# Mutating an antibody Fv against a DUF5655 domain-containing protein from Actinomycetota

Target sequence: MSVEDYLATAPEHERPVAAALIAHAAGLEEAVVEPVSVGLILKRRSTFVMARTMTRWVSLGISLPRVVADPAPDRKVQQYSSTYHHVWNVRTVDDLLPLLGLVDEAYEADA

Starting heavy and light chains, each numbered sequentially: VH: EVQLVESGGGLVQPGGSLRLSCAASGFTLFFQDMVWVRQAPGKGLEWVAFIKLGTSITYYADTMKGRFTISRDNSKNTLYLQMNSLRAEDTAVYYCTRVLAGSFSPRVWGQGTLVTVSS VL: DIQMTQSPSSLSASVGDRVTITCSASSSVSYVYWYQQKPGKSPKPWIYRTSNLMSGVPSRFSGSGSGTDFTLTISSLQPEDFATYYCQHGGNFPLTFGQGTKVEIK

Backbone model:
Amino acid sequence: MSVEDYLATAPEHERPVAAALIAHAAGLEEAVVEPVSVGLILKRRSTFVMARTMTRWVSLGISLPRVVADPAPDRKVQQYSSTYHHVWNVRTVDDLLPLLGLVDEAYEADA
Amino acid sequence: EVQLVESGGGLVQPGGSLRLSCAASGFTLFFQDMVWVRQAPGKGLEWVAFIKLGTSITYYADTMKGRFTISRDNSKNTLYLQMNSLRAEDTAVYYCTRVLAGSFSPRVWGQGTLVTVSS
Amino acid sequence: DIQMTQSPSSLSASVGDRVTITCSASSSVSYVYWYQQKPGKSPKPWIYRTSNLMSGVPSRFSGSGSGTDFTLTISSLQPEDFATYYCQHGGNFPLTFGQGTKVEIK
């Protein structure tokens, strides 16, 4: 499935958020956007972002080399080796925008 | 292919105005943090202006405040720098850059456009 | 405002020499970024987050440091390394660059 096909068939609540994330990720030269069964992932050396389709929001997972308190994650931060998996519940593009700096941080750290 | 192409530089008298353009291809400007950086002949790099992705929030270096305005036209995928009340010390090559939102590090640079402010 | 001061302002060295450029911040920063600029060209991103080489940057380059003191090192200088190198901090405004270090080959 192409990114264009995914976006065309995405639920109405997800489509603006997914489109914004895809448009931002196009600026990350080494990042690959990949549709998966549960949503979208961003990969560089590994998966650094997972956007899961939920019933009424997008569950945005970001893997960072530190624990982030602001914005406060919506789930308990899980540690995997030297990385910390954070999740935010994203309902609108406005919810996404303050997280895009963290997406970029995760991208750079996934060197 | 990601590219930034600046234009609109030229010779202008002190007190004059000039608008620089930066055409972006290969990505959507609206979802990227963008910065203007300048370099006077034989000198170092100096940050000029910033526009925050997805918003109209802007920041300027102190010496440019009130004189320069950064903006974008999303329908043309083009970034602008409006320069008013130009002074001789504004003579520089002006670079359009895409920066990463978390670090504000310029990662994509245009080739630059020269602005010369002289009588 | 955080000022970035590079040392030296210029240097002349022979092919094969080890070259070290320093970058000092007026207060603690998390990371610095390095750019290489050749005459008549725009700056190129060179080192990101203090120590990571951009794709295509030769392994003879390295970056290190923390707090206020950072370095760029060229382990064995080559003719193509003639350039001016800039350090930069990001993470808050204003964004500031070091004044640059010009590296000349003898």
């Amino acid at each position: 499935m192409s990114v264009e096909d995914y976006l065309a068939t995405a639920p109405e609540h997800e489509r603006p958020v997914a489109a914004a994330l895809i448009a931002h990720a196009a600026g990350l030269e080494e990042a690959v956007v990949e549709p998966v069964s549960v949503g979208l992932i961003l990969k560089r050396r590994s998966t650094f972002v997972m956007a899961r389709t939920m019933t009424r929001w997008v569950s945005l997972g970001i893997s960072l080399p530190r624990v982030v308190a602001d914005p406060a994650p919506d789930r308990k931060v899980q540690q995997y080796s030297s990385t910390y998996h954070h999740v935010w519940n994203v309902r609108t593009v406005d919810d996404l925008l303050p997280l895009l700096g963290l997406v970029d941080e995760a991208y750079e750290a996934d060197a | 292919e990601v590219q930034l192409v600046e234009s609109g530089g030229g010779l202008v008298q002190p007190g004059g105005s000039l608008r620089l353009s930066c055409a972006a291809s290969g990505f959507t400007l609206f979802f990227q943090d963008m910065v203007w950086v300048r370099q006077a002949p034989g000198k170092g790099l100096e940050w000029v202006a910033f526009i925050k992705l997805g918003t109209s929030i802007t920041y300027y270096a102190d010496t440019m405040k009130g004189r320069f305005t950064i903006s974008r036209d999303n329908s043309k995928n083009t970034l602008y720098l409006q320069m008013n009340s130009l002074r001789a010390e504004d003579t520089a090559v002006y670079y359009c850059t895409r920066v990463l939102a978390g670090s504000f590090s310029p990662r994509v640079w245009g080739q630059g456009t020269l602005v010369t402010v002289s009588s | 405002d955080i000022q970035m001061t590079q040392s030296p302002s210029s240097l002349s060295a022979s092919v094969g020499d080890r070259v070290t450029i320093t970058c000092s911040a007026s207060s603690s920063v998390s990371y610095v970024y390095w750019y290489q600029q050749k005459p008549g060209k725009s700056p190129k991103p060179w080192i990101y987050r203090t120590s990571n080489l951009m794709s295509g940057v030769p392994s003879r380059f390295s970056g290190s440091g923390s707090g206020t003191d950072f370095t760029l090192t060229i382990s064995s200088l080559q003719p193509e390394d003639f350039a001016t190198y800039y350090c930069q901090h990001g993470g808050n405004f204003p964004l500031t660059f070091g004044q640059g270090t010009k590296v000349e080959i003898k």

All structures and binding outcomes here are computed predictions, not laboratory measurements.

## Heavy p.Phe31Val / light p.Arg49Asp

What follows a smaller side chain in CDR-H1 and a charge reversal in CDR-L2? A large predicted loss, with no reliable pose. Heavy Phe31 originally rests against target Ala20, Ala23 and His24, and light Arg49 against target Glu108. Valine may cover too little of that helix, and aspartate may repel the glutamate.

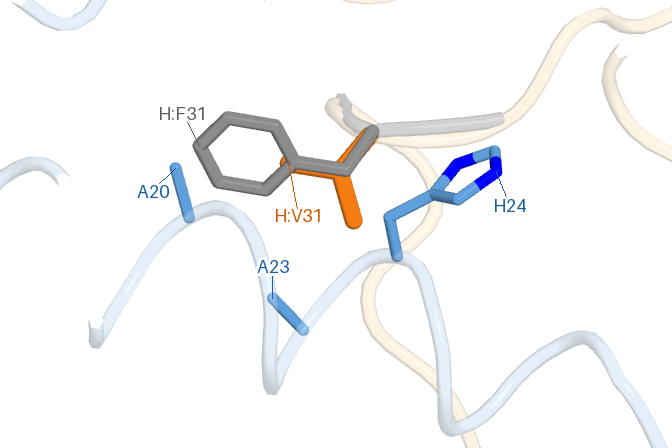
Heavy p.Phe31Val is overlaid on the earlier pose by target Ala20, Ala23 and His24, with the old side chain gray, the new orange and target residues blue. These views use one predicted model apiece and draw its polar contacts as dashes; the description keeps to bonds found in a majority of the models.

## Heavy p.Phe31Tyr / p.Gly54Asp / p.Leu100Asn

How do more polar residues across the heavy CDRs fare? Computed binding drops sharply, and the pose becomes uncertain. Asparagine replaces a leucine that lies against target Asp104 and Glu108, while aspartate brings charge near target Leu97. Either could be costly, but no mutation is isolated.

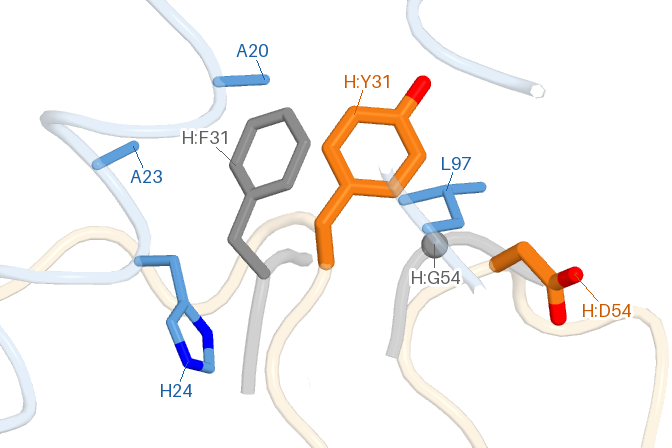
Heavy p.Phe31Tyr / p.Gly54Asp is overlaid on the earlier pose by target Ala20, Ala23, His24 and Leu97.

## Heavy p.Gly54Ser / p.Arg98Leu

What about serine in CDR-H2 with leucine in CDR-H3? The variant comes out far behind in the prediction, without a dependable pose. Heavy Arg98 hydrogen-bonds to the backbone of target Gly27, which a leucine side chain cannot do, though the serine may also contribute.

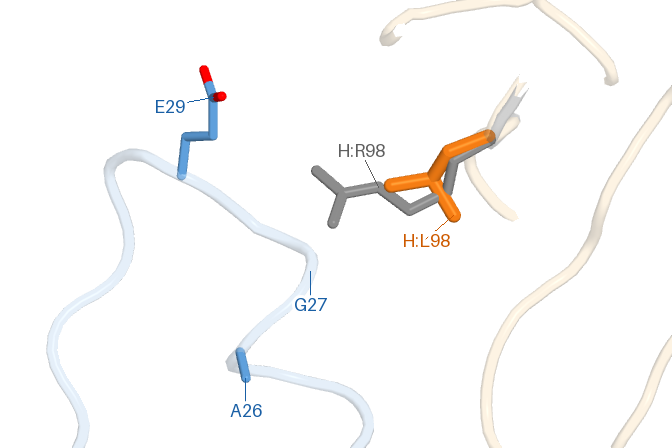
Heavy p.Arg98Leu is overlaid on the earlier pose by target Ala26, Gly27 and Glu29.

## Heavy p.Phe31Met / p.Gln32Met / p.Ala101Pro

How does the Fv respond to methionines and a proline? The modelled interface deteriorates badly, leaving no convincing pose. Methionine lacks both the ring of heavy Phe31 and the amide with which heavy Gln32 bonds to the backbone of target Ala23 and His24. Proline has no backbone NH, so it probably forfeits the hydrogen bond from heavy Ala101 to target Asp104.

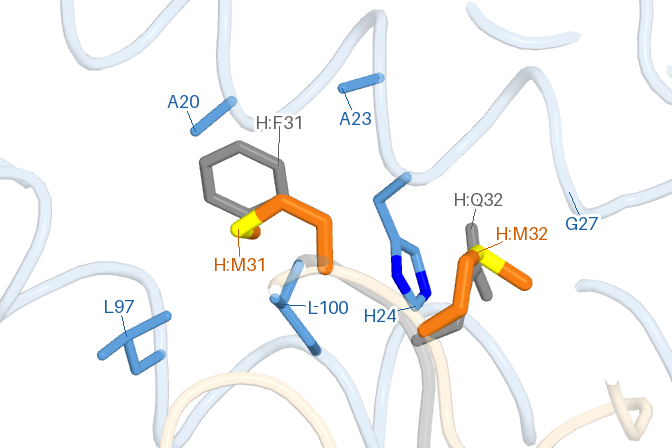
Heavy p.Phe31Met / p.Gln32Met is shown with target Ala20, Ala23, His24, Gly27, Leu97 and Leu100.

## Heavy p.Arg107Leu

What happens when this CDR-H3 arginine turns hydrophobic? The modelled interaction gets much weaker, and the Fv cannot be placed with confidence. Heavy Arg107 forms a salt bridge with target Glu108, and its loss is the likely cause.

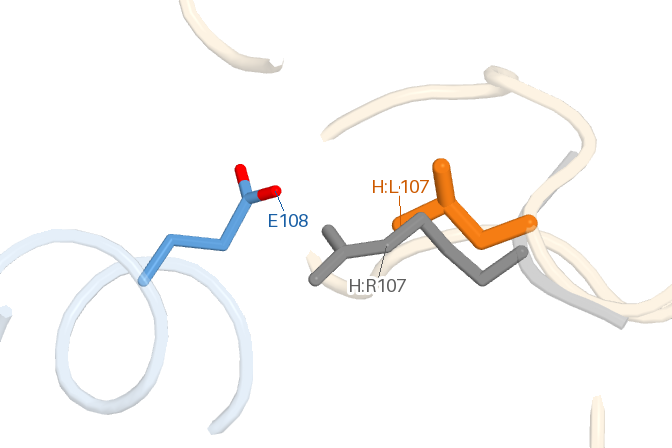
Heavy p.Arg107Leu is overlaid on the earlier pose by target Glu108.

## Heavy p.Leu29Ile / p.Gly102Ile

What do isoleucines in CDR-H1 and CDR-H3 bring? A predicted gain, making this the running best. Heavy Gly102 only grazes the target, whereas Ile102 lies against target Glu105; heavy residue 29 has no lasting contact either way. Heavy Ala101 now meets target Gly101, and heavy Arg98 trades target Gly27 for a salt bridge with Asp104. Neither mutation can be credited alone.

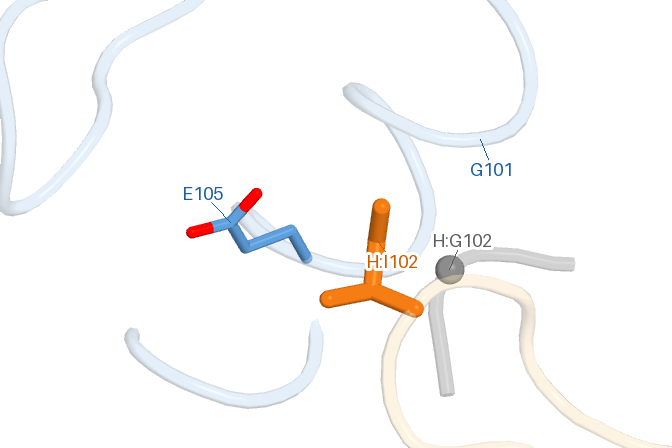
Heavy p.Gly102Ile is shown with target Gly101 and Glu105.

## Heavy p.Ser103Lys / light p.Arg49Glu

What results from a positive charge in CDR-H3 and a negative one in CDR-L2? Computed binding falls steeply, with no trustworthy pose. Light Arg49 sits against target Glu108 and Ala109, where glutamate would plausibly be repelled. Lysine may also fit poorly in place of heavy Ser103, which just brushes that same Glu108.

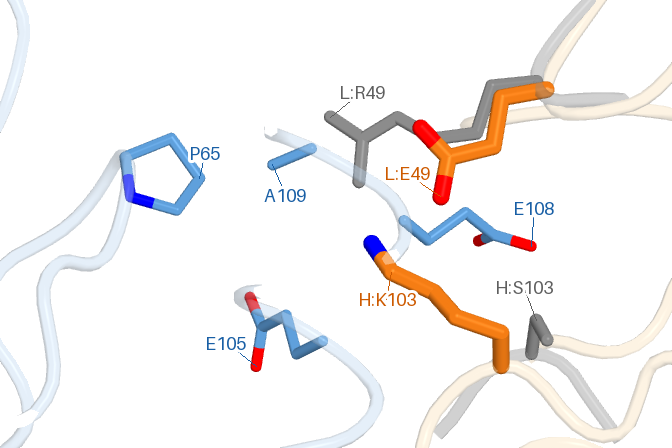
Heavy p.Ser103Lys / light p.Arg49Glu is overlaid on the earlier pose by target Pro65, Glu105, Glu108 and Ala109.

## Heavy p.Arg107Ser

How does a small polar residue do here? It gives a large predicted loss and an unresolved pose. Serine, like leucine, cannot form a salt bridge with target Glu108, suggesting that this position needs arginine's charge and reach.

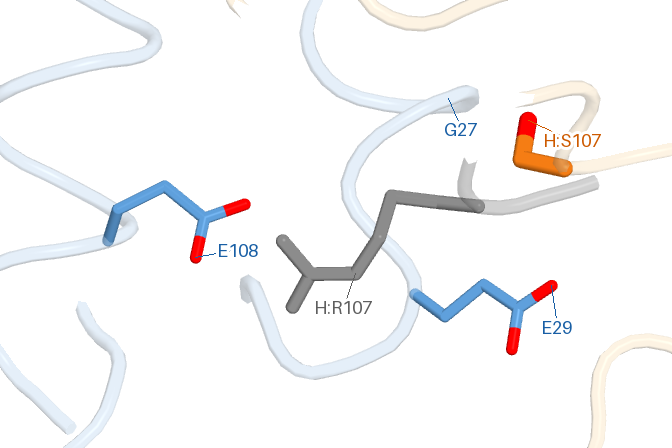
Heavy p.Arg107Ser is shown with target Gly27, Glu29 and Glu108.

## Heavy p.Gly54Tyr

What does an aromatic ring do in CDR-H2? The modelled interface gets much worse. Tyrosine reaches target Val93 and Leu97, where glycine hardly touches Leu97. However, heavy Phe31 loses target Leu97, and heavy Ala101 stops packing against target Gly101 and Asp104. Any side chain here may disturb the loop or its seating.

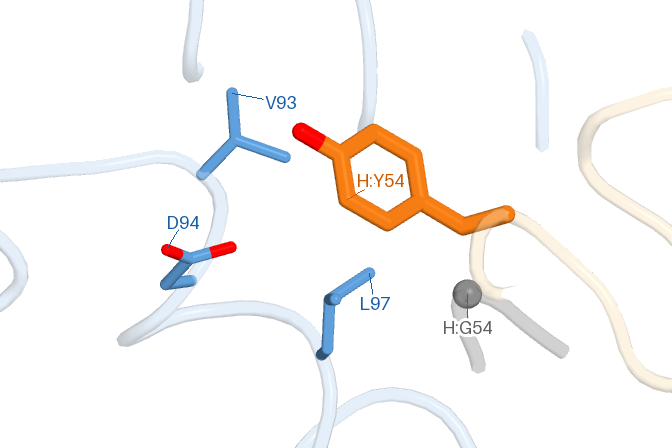
Heavy p.Gly54Tyr is shown with target Val93, Asp94 and Leu97.

## Heavy p.Phe31Tyr / light p.Met54Ala

How does a hydroxyl in CDR-H1 combine with a shorter residue in CDR-L2? The pair comes out far behind in the prediction. Heavy Tyr31 keeps phenylalanine's contacts, and light residue 54 shifts from skimming target Glu29 to skimming Glu30. The salt bridge between heavy Arg107 and target Glu108 disappears, which may explain the drop.

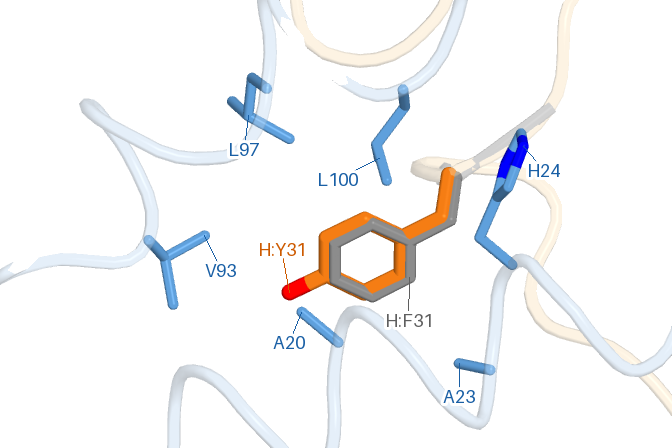
Heavy p.Phe31Tyr is shown with target Ala20, Ala23, His24, Val93, Leu97 and Leu100.

## Heavy p.Gly54His / light p.Arg49Tyr

What comes of rings in both CDR-H2 and CDR-L2? The modelled interaction weakens greatly, and no reliable pose emerges. Histidine adds bulk near target Leu97, while tyrosine removes the positive charge beside target Glu108. Either may be responsible.

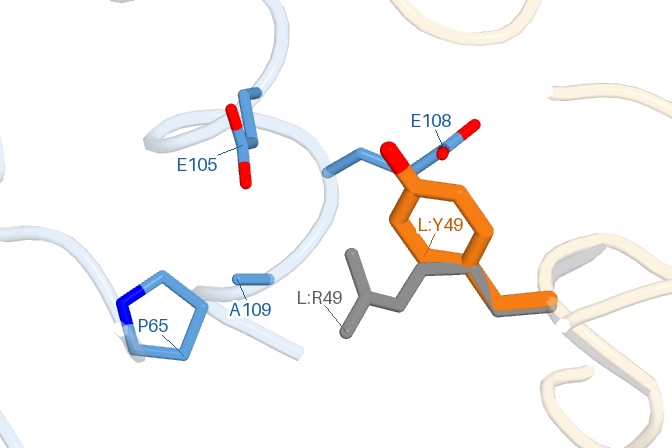
Light p.Arg49Tyr is overlaid on the earlier pose by target Pro65, Glu105, Glu108 and Ala109.

## Heavy p.Ser103Gly

What if this CDR-H3 side chain is removed? Computed binding goes down a long way. Serine's faint contact with target Glu108 vanishes, and packing is lost between heavy Ala101 and target Asp104, light Tyr33 and target Glu108, and light Arg49 and target Ala109. Serine may help shape the loop.

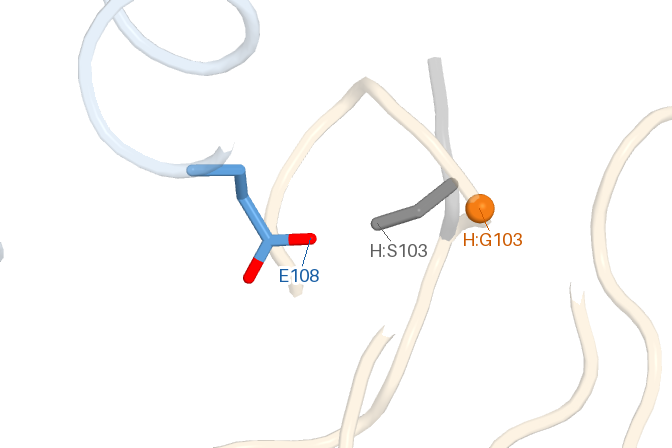
Heavy p.Ser103Gly is shown with target Glu108.

## Heavy p.Phe31Tyr

How does this tyrosine fare alone? The modelled interface improves, and the variant becomes the running best. Like phenylalanine, it covers target Ala20, Ala23, His24 and Leu97 and keeps a backbone hydrogen bond to His24, so contacts do not explain the gain. Its earlier losses probably trace to the accompanying mutations, including light p.Met54Ala.

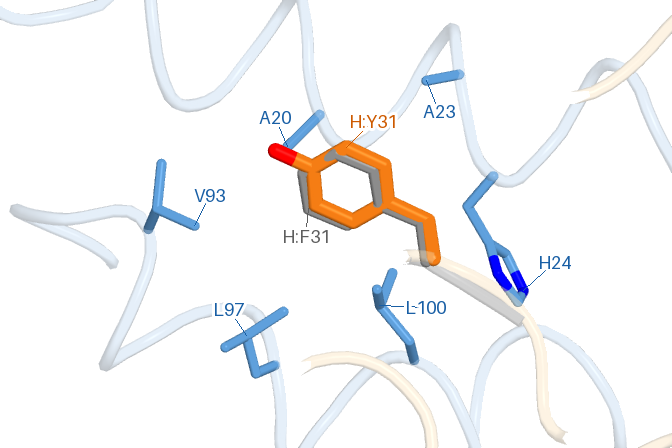
Heavy p.Phe31Tyr is shown with target Ala20, Ala23, His24, Val93, Leu97 and Leu100.

## Heavy p.Ser103Phe

And a bulky residue at position 103? The result is a large predicted loss. Phenylalanine, like serine, scarcely reaches target Glu108, and light Ser55 loses its hydrogen bond to target Glu30. These changes explain little, but losses with both glycine and phenylalanine suggest a specific role for serine.

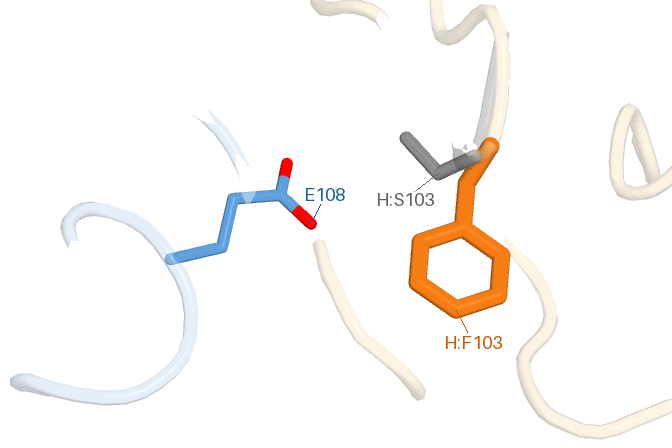
Heavy p.Ser103Phe is shown with target Glu108.

## Heavy p.Thr28Pro / p.Thr55Ser / light p.Phe93Tyr

What do a CDR-H1 proline and conservative changes in CDR-H2 and CDR-L3 do? They come out behind in the prediction. Heavy Pro28 settles against target Ala23, which threonine only grazes, while the other positions have no steady contact before or after. The contacts leave this loss unexplained.

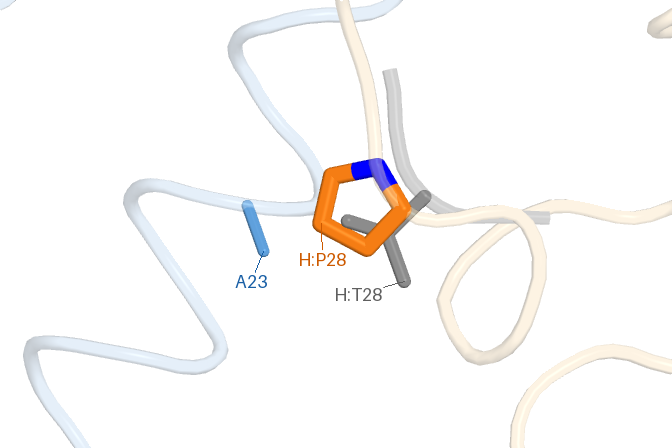
Heavy p.Thr28Pro is shown with target Ala23.

## Heavy p.Ser56Asp / p.Ile102Gly / p.Pro106Ala

What happens when glycine returns to CDR-H3, alongside an alanine and a CDR-H2 aspartate? Computed binding goes up, giving a new running best. Heavy residue 102 gives up target Glu105 and only brushes target Gly101; heavy residues 56 and 106 have no lasting contact. Heavy Ala101 loses packing, but heavy Arg107 now packs against its target partner Glu108. CDR-H3 may be settling differently, though no mutation is isolated.

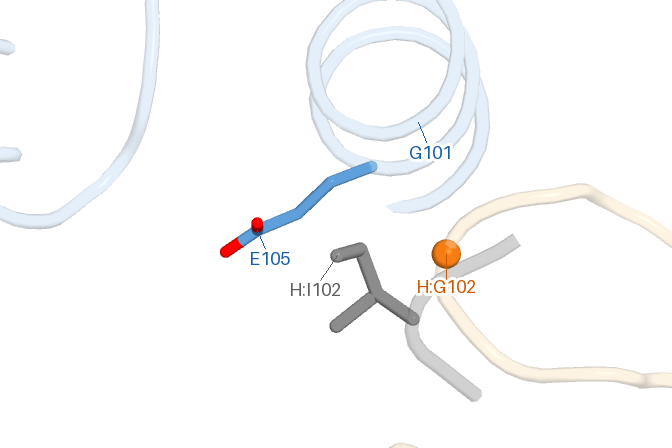
Heavy p.Ile102Gly is shown with target Gly101 and Glu105.

## Light p.Arg49Trp

How does tryptophan compare with this CDR-L2 arginine? The modelled interaction is far weaker. Tryptophan keeps target Glu108 and Ala109, adds Pro65 and Glu105, and hydrogen-bonds to Glu108. Yet heavy Arg98, heavy Leu100 and light Tyr33 all lose contacts. Every replacement tried here removes the positive charge, which probably matters on this acidic surface.

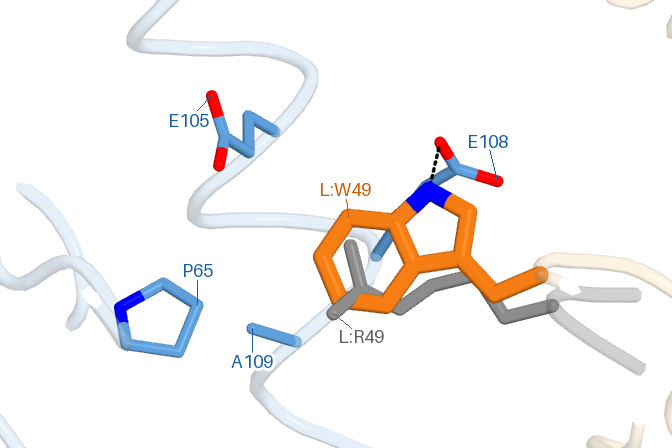
Light p.Arg49Trp is shown with target Pro65, Glu105, Glu108 and Ala109.

## Heavy p.Leu53Ala

What does shortening this CDR-H2 leucine do? The modelled interface deteriorates severely. Leucine nestles against target Leu97 and Leu100, while alanine makes no steady contact, so lost hydrophobic packing is the likely cause. Heavy Arg98 and heavy Leu100 also slip from target His24 and Tyr107, respectively.

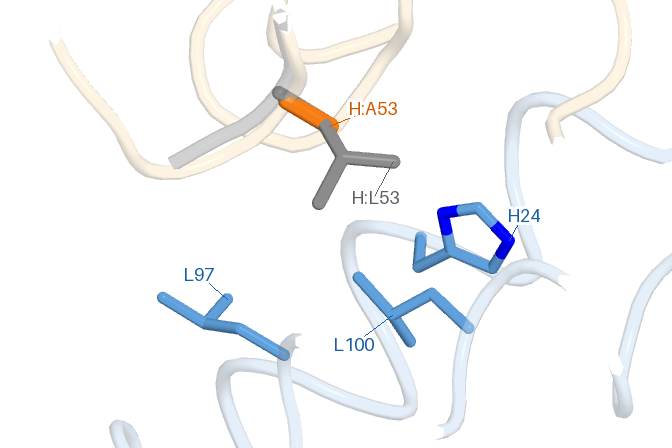
Heavy p.Leu53Ala is shown with target His24, Leu97 and Leu100.

## The final design and what the target favors

The overall best carries heavy p.Leu29Ile / p.Phe31Tyr / p.Ser56Asp / p.Pro106Ala, with heavy Gly102 restored. It comes out far ahead of the start in the prediction, with a confidently modelled interface.

Final sequences: VH: EVQLVESGGGLVQPGGSLRLSCAASGFTIFYQDMVWVRQAPGKGLEWVAFIKLGTDITYYADTMKGRFTISRDNSKNTLYLQMNSLRAEDTAVYYCTRVLAGSFSARVWGQGTLVTVSS VL: DIQMTQSPSSLSASVGDRVTITCSASSSVSYVYWYQQKPGKSPKPWIYRTSNLMSGVPSRFSGSGSGTDFTLTISSLQPEDFATYYCQHGGNFPLTFGQGTKVEIK

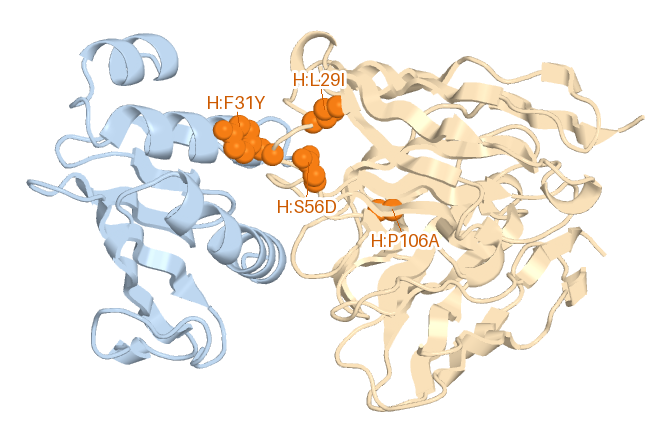
The final complex shows the target in pale blue, the binder in pale orange and side chains differing from the start as orange spheres.

The predictions favor an aromatic ring, preferably tyrosine, at heavy 31 against target Ala20, Ala23, His24 and Leu97, and leucine at heavy 53 against target Leu97 and Leu100. Nearby, heavy Gln32 and Arg98 donate hydrogen bonds to the target backbone, though neither is tested alone.

On the acidic helix, they favor arginines at heavy 107 and light 49 around target Glu108, which light Tyr33 also hydrogen-bonds. The final model retains heavy Leu100 against target Asp104, Tyr107 and Glu108, and heavy Ala101 with its backbone bond to target Asp104.

The predictions disfavor removing those positive charges, replacing heavy Gly54 or Ser103, and adding bulky rings that gain local contact at their neighbors' expense.